User: The target is a Chromatiaceae dual specificity protein phosphatase family protein: MAIDFITDQVAVGAREDALSADALAEAGIDFVLSLVLDMETPGVRQVRLEVRDREPLSTWTMARAVELIAAEVDAGRRVLVHCHMGLSRSPAIVLCYLRERCGMTMRDALRALKQARPQSMPHPALLASIIGYYDGAPSDLQPAPGRAASAREGMAP
The starting minibinder is: MTLKERLLKVYLDSEKEIKKKGIKDEKEKFEVSKKKAEELYKEIEDNMEDYEKFMKKEGKKKKQ

A model of the two together, with the target as the first chain:
């Protein structure tokens, strides 16, 4: 099976998994976060958030992705995060979720990904961005970071 | 060298190889990056338990 759950509610997969109504139904996926722009999921609610592979992530993209995933998880829904091959970008985004919402260290989050989806590996540029975000600036003392964080992180770099 | 700096070096080295060899296929680009990164990622995995033991010892001595 190409859809692999990293937590009970958050899974990683490829573009072909997100296009398969049967795969989505079998995994009980209620929501799809697509990191690519050129497809629509069959009969499952989708949000698109483009992430380019082999390039650093912006702090805005990491924060937005976690906000989207967390909102669905908090509502009791199962989430698929996918990119083209499910090998680099979607594992990287789920790492952000594991770090921020599950309280995992980077090492534990990488281990959880490898155990659940051993063929995957977040690209070094993505991982470097994630380490910089969570380990280089742990708390930036923002009282309400999720809504309208554009005043702080939504500015173009 | 920090872990972030080591990761960025691997990224730059893999991009240089991709460009030098003219690799266009996305799966092949992934394999280049994975091959250059695999030793570093293995170091992270292998040192997880030892690093946790070290941090516990330092925490007891430093209390911080």
């Amino acid at each position: 099976m190409a859809i692999d759950f990293i937590t009970d509610q958050v899974a990683v997969g490829a573009r072909e998994d997100a296009l398969s109504a049967d795969a989505l139904a079998e995994a009980g996926i209620d929501f799809v976060l697509s990191l690519v722009l050129d497809m629509e999921t069959p009969g499952v609610r989708q949000v698109r958030l483009e992430v380019r592979d082999r390039e650093p992530l912006s702090t805005w993209t990491m924060a937005r992705a976690v906000e989207l995933i967390a909102a669905e998880v908090d509502a009791g829904r199962r989430v698929l995060v996918h990119c083209h091959m499910g090998l680099s970008r979607s594992p990287a985004i789920v790492l952000c979720y594991l770090r921020e919402r599950c309280g995992m260290t980077m090492r534990d989050a990488l281990r959880a990904l490898k155990q659940a989806r051993p063929q995957s590996m977040p690209h070094p540029a993505l991982l470097a961005s994630i380490i910089g975000y969570y380990d280089g600036a742990p708390s930036d003392l923002q009282p309400a970071p999720g809504r309208a964080a554009s005043a702080r992180e939504g500015m173009a770099p | 060298m920090t872990l972030k700096e080591r990761l960025l070096k691997v990224y730059l080295d893999s991009e240089k190889e991709i460009k030098k060899k003219g690799i266009k296929d996305e799966k092949e680009k992934f394999e280049v990056s994975k091959k250059k990164a695999e030793e570093l990622y293995k170091e992270i995995e292998d040192n997880m338990e030892d690093y946790e033991k070290f941090m516990k010892k330092e925490g007891k001595k430093k209390k911080q």
Where do they meet?

Advisor: Binder helix 1 lies against the target's P124, A125, L127, A128 and I131. Helix 2 crosses target loops bearing R54, M85, L87, M121 and H123, and the binder continues past the target's R107, R111 and K114. All structures and outcomes here are computed predictions, unconfirmed by experiment.

User: The first round is L7F. Binder L7 rests on target P124, L127 and A128. Is that a gain, a loss or neutral for binding?

Advisor: A large predicted loss. The variant has no reliable placement, perhaps because the ring fits poorly where leucine sits.

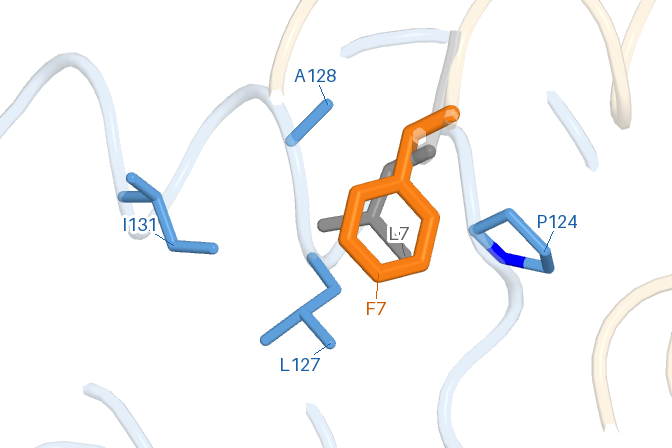
L7F near target P124, L127 and A128, with the old side chain gray, the new one orange and target residues blue. Dashes in these pictures mark polar contacts in a single prediction; the text follows the consensus of the predictions, so the two can differ.

User: Binder I44 grazes target L110. Where does I44H land relative to the incumbent, the best design so far?

Advisor: Far below it in the predictions, with no dependable pose. So light a contact hardly explains that, though polar histidine may disturb the binder's own packing.

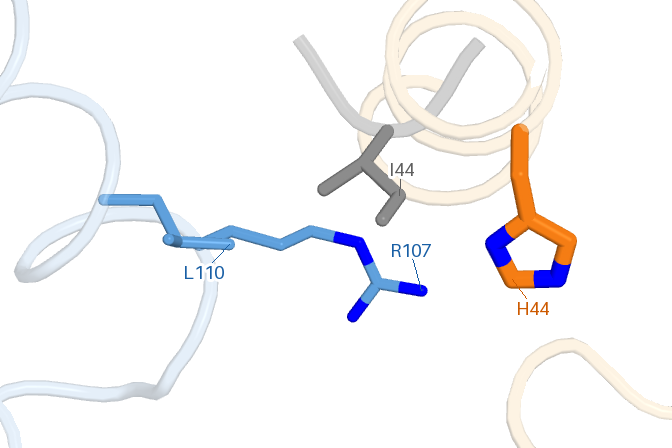
I44H beside target R107 and L110.

User: Back at the leucine against target P124, L127 and A128, is L7Q a gain, a loss or a wash?

Advisor: A large computed loss, and the docking is uncertain. With phenylalanine also losing, this spot seems to need both leucine's shape and its nonpolar character.

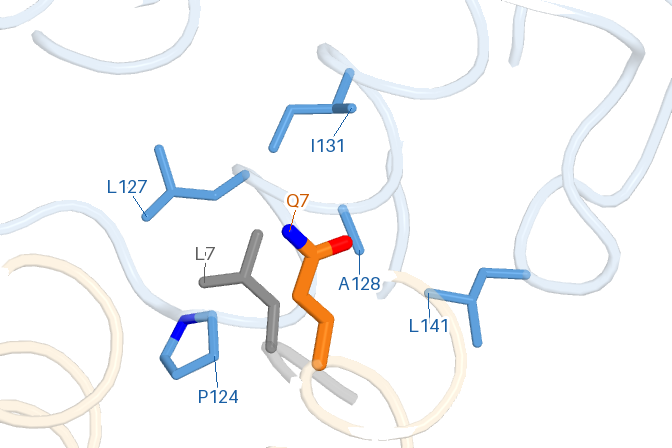
L7Q near target P124, L127 and A128.

User: Binder L3 leans on target I131. Does L3F reduce affinity?

Advisor: Yes, predicted affinity drops sharply, and no clear pose emerges. Both side chains are hydrophobic, so shape is the likelier problem.

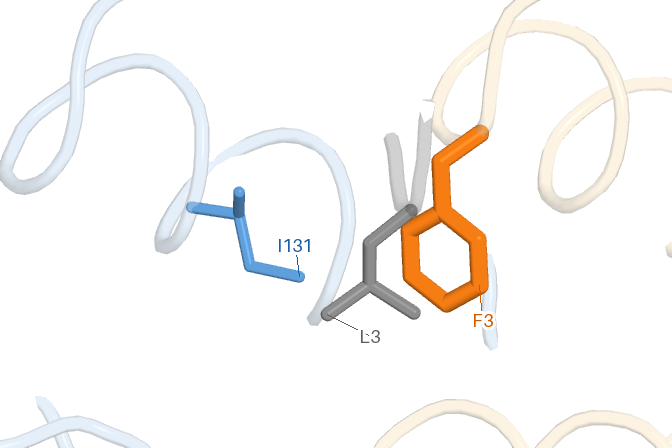
L3F beside target I131.

User: Binder E45 forms a salt bridge with target K114. Does E45D help or hurt?

Advisor: It is predicted to hurt. D45 makes no consistent target contact, probably because aspartate is a carbon shorter.

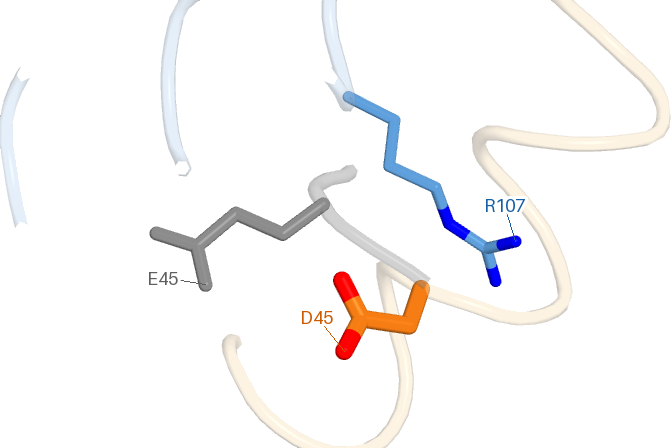
E45D near target R107.

User: Binder K29 lies against target R54, another positive residue. Does the K29A variant hold on more tightly?

Advisor: Seemingly yes, with a much tighter predicted grip. A29 still touches R54, while binder E26 gains contact with target M85 and a hydrogen bond to H84. Relief of charge repulsion is the likely reason. K29A joins the incumbent.

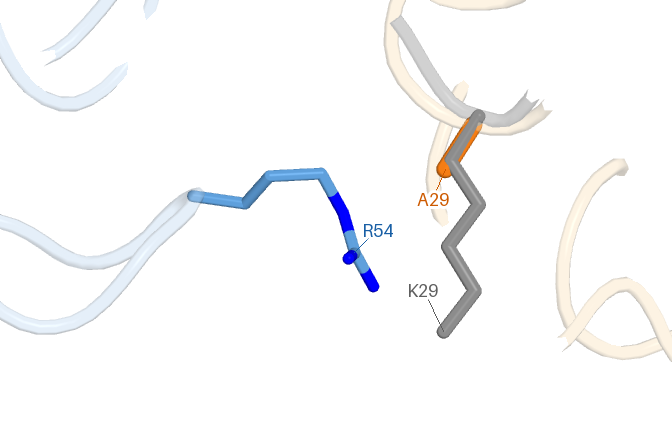
K29A beside target R54.

User: Binder M48, in a loop, rests on target R107. How would you label M48L?

Advisor: A large predicted loss. L48 only brushes R107, L110 and R111. The binder shifts, gaining contacts elsewhere but parting its A37 from target M121. Branched leucine may lack methionine's flexible reach.

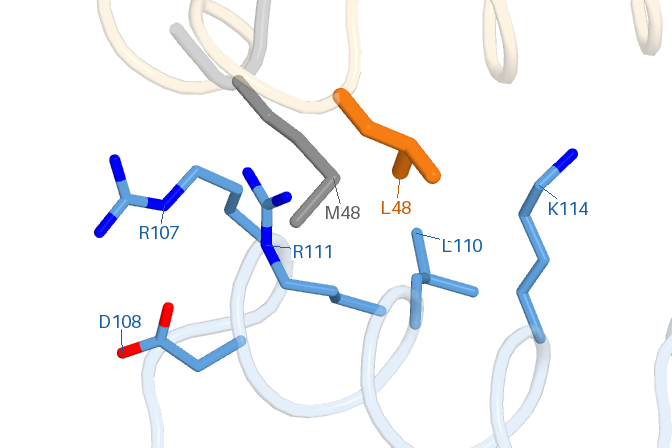
M48L near target R107, L110 and R111.

User: E45Q changes the partner of target K114 again. Where does it land?

Advisor: Far below the incumbent, as modelled. Q45 loses the salt bridge and merely skims target R107, L110 and R111, apparently gaining little in exchange.

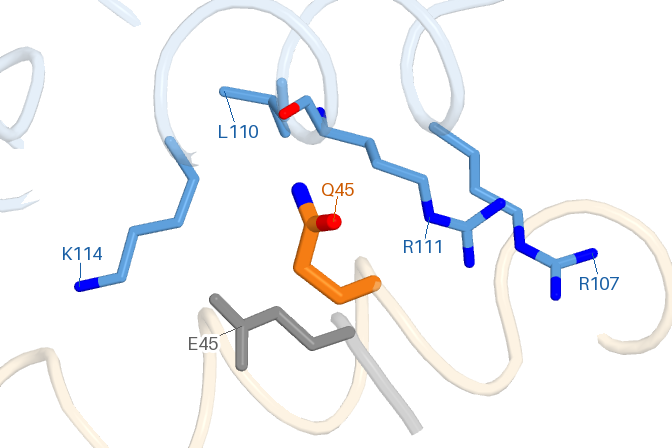
E45Q near target R107, L110, R111 and K114.

User: Binder Y41 contacts target M121, P124 and L127 and hydrogen-bonds to the P122 backbone. Quick check on Y41A?

Advisor: A large computed loss, with no trustworthy pose. Alanine removes ring and hydroxyl together, so either could be what matters.

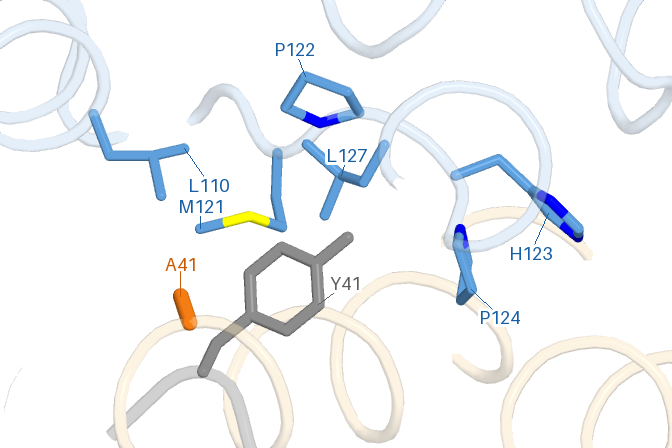
Y41A near target M121, P122, P124 and L127.

User: Binder K27 touches target M85. Does K27A reduce affinity?

Advisor: No, predicted affinity stays about level. A27 hardly reaches M85, but the pose shifts and binder F30 picks up that contact, which may compensate. The incumbent keeps K27.

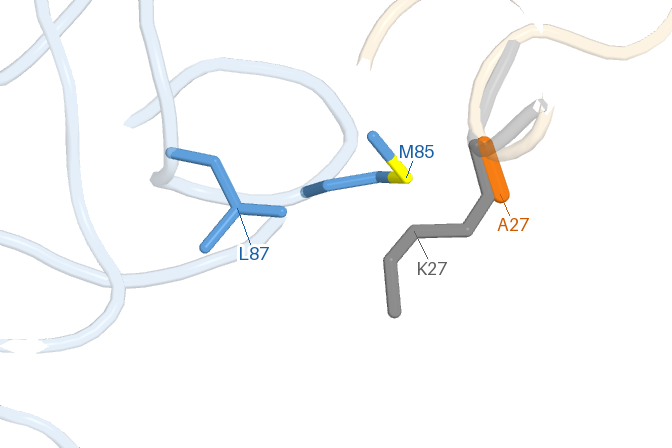
K27A beside target M85 and L87.

User: Binder E15 pairs with target R54 in a salt bridge. Does E15M help or hurt?

Advisor: It hurts badly in the predictions, leaving the placement unresolved. Methionine cannot supply the negative charge that probably anchors this end of helix 1.

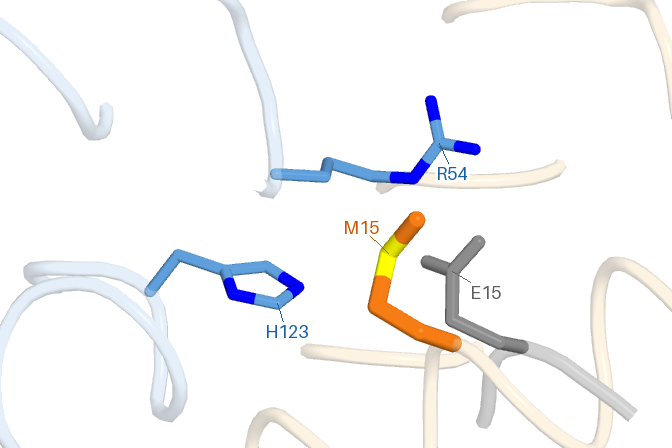
E15M near target R54 and H123.

User: E45M also replaces the glutamate that bridges to target K114. Does this variant hold on more tightly?

Advisor: Seemingly yes, the predicted grip tightens. M45 nestles against target L110 and R111, with backbone hydrogen bonds to R107 and R111. Binder I44 settles onto L110, and Y41 onto P122. Nonpolar packing appears to more than repay the lost bridge, which aspartate and glutamine do not. E45M is carried forward alongside K29A.

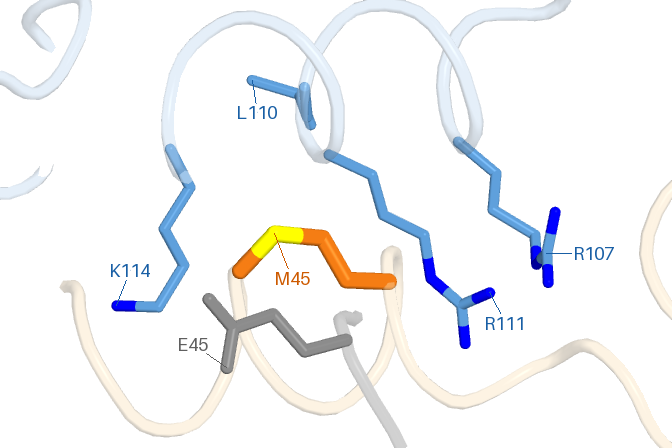
E45M among target R107, L110, R111 and K114.

User: Binder Y11 lies on target H123 and A125. Is Y11L a gain, a loss or neutral?

Advisor: A large predicted loss. L11 keeps only A125, and the binder moves, losing its L8, I18 and K27 contacts with target A128, R54 and L87, respectively. That displacement may be the real cost.

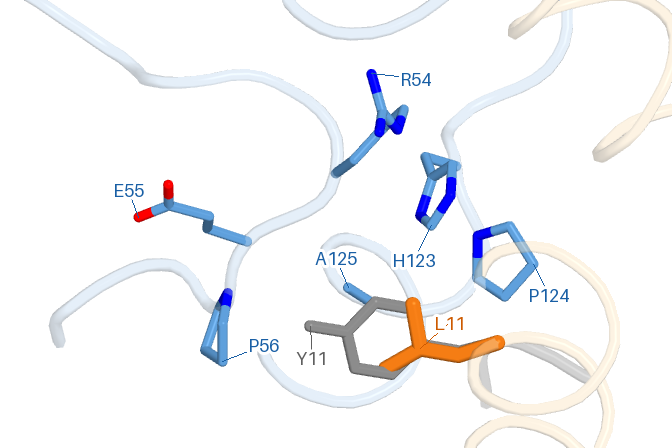
Y11L near target R54, H123 and A125.

User: Binder A29 touches target R54. Where does A29E land?

Advisor: Below the incumbent, by prediction. E29 does form a salt bridge with R54, and binder Y11 gains a hydrogen bond to that residue's backbone. But the pose shifts, separating binder I18, F30 and Y41 from their packing on target R54, S88 and P122. Since alanine beats both lysine and glutamate, small size may count as well as charge.

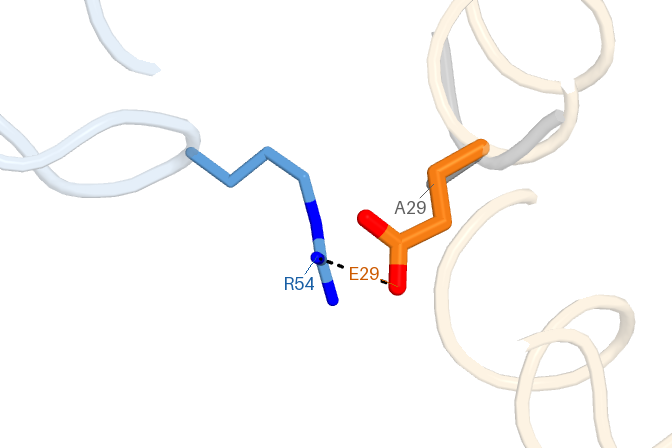
A29E beside target R54.

User: Binder I18 also rests against target R54. Is I18D a gain, a loss or a wash?

Advisor: A large computed loss, without a credible pose. Aspartate gives up nonpolar contact and may crowd the acidic binder residues already nearby.

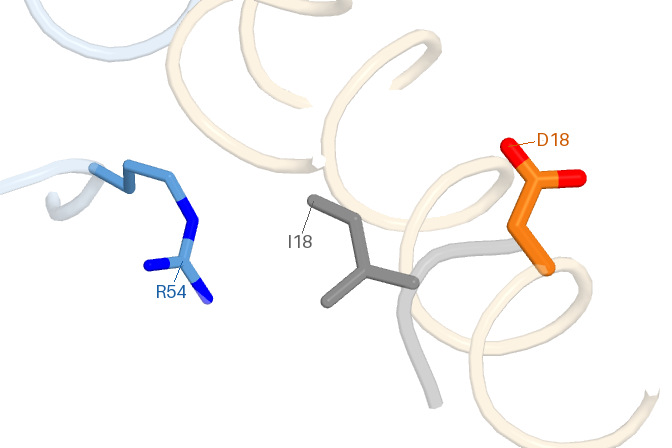
I18D beside target R54.

User: Y11S replaces the tyrosine lying on target H123 and A125. Does it reduce affinity?

Advisor: No, predicted affinity increases. S11 touches only A125. Binder A37 gains target P124, while I18 and A29 leave R54 and F30 leaves S88. Leucine also keeps only A125 yet loses, so contacts alone don't explain this; a small side chain may let the helices seat better. Y11S is kept.

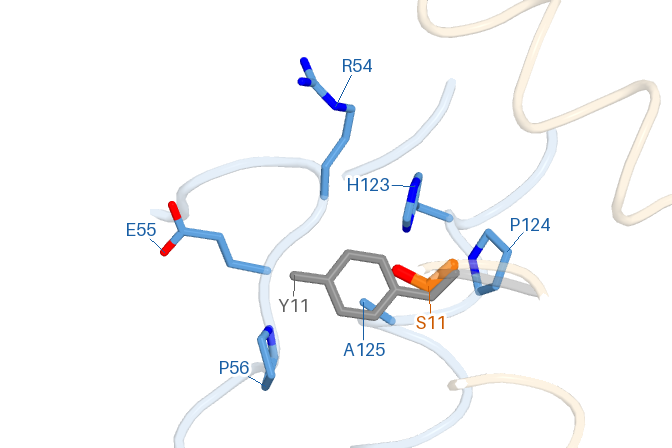
Y11S near target R54, H123 and A125.

User: Which design is best overall?

Advisor: The one combining Y11S, K29A and E45M, predicted to bind far better than the start, with a confidently modelled interface: MTLKERLLKVSLDSEKEIKKKGIKDEKEAFEVSKKKAEELYKEIMDNMEDYEKFMKKEGKKKKQ

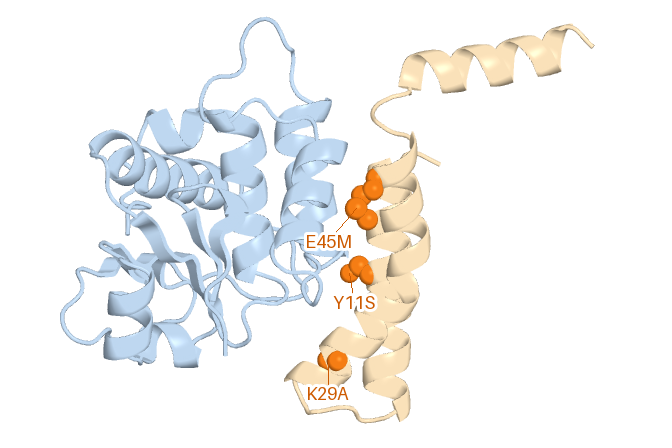
The whole final complex, with the target pale blue, the binder pale orange and the changed side chains as orange spheres.

User: What does this target want from a binder?

Advisor: The predictions favor leucines at binder positions 3 and 7 against target I131, P124, L127 and A128, and tyrosine at 41 beside M121 and the P122 backbone. Near target L110 and R111, they favor isoleucine at 44 and methionine at 45, with methionine also preferred at 48. Around target R54, they favor glutamate at 15, isoleucine at 18 and alanine at 29. Serine does best of those tried at 11, while 27 tolerates alanine.

They disfavor phenylalanine at 3 or 7, polar replacements at 7, 18 or 44, aspartate or glutamine at 45, leucine at 11 or 48, and lysine facing R54. Even an added salt bridge can be a poor trade when it displaces the surrounding packing.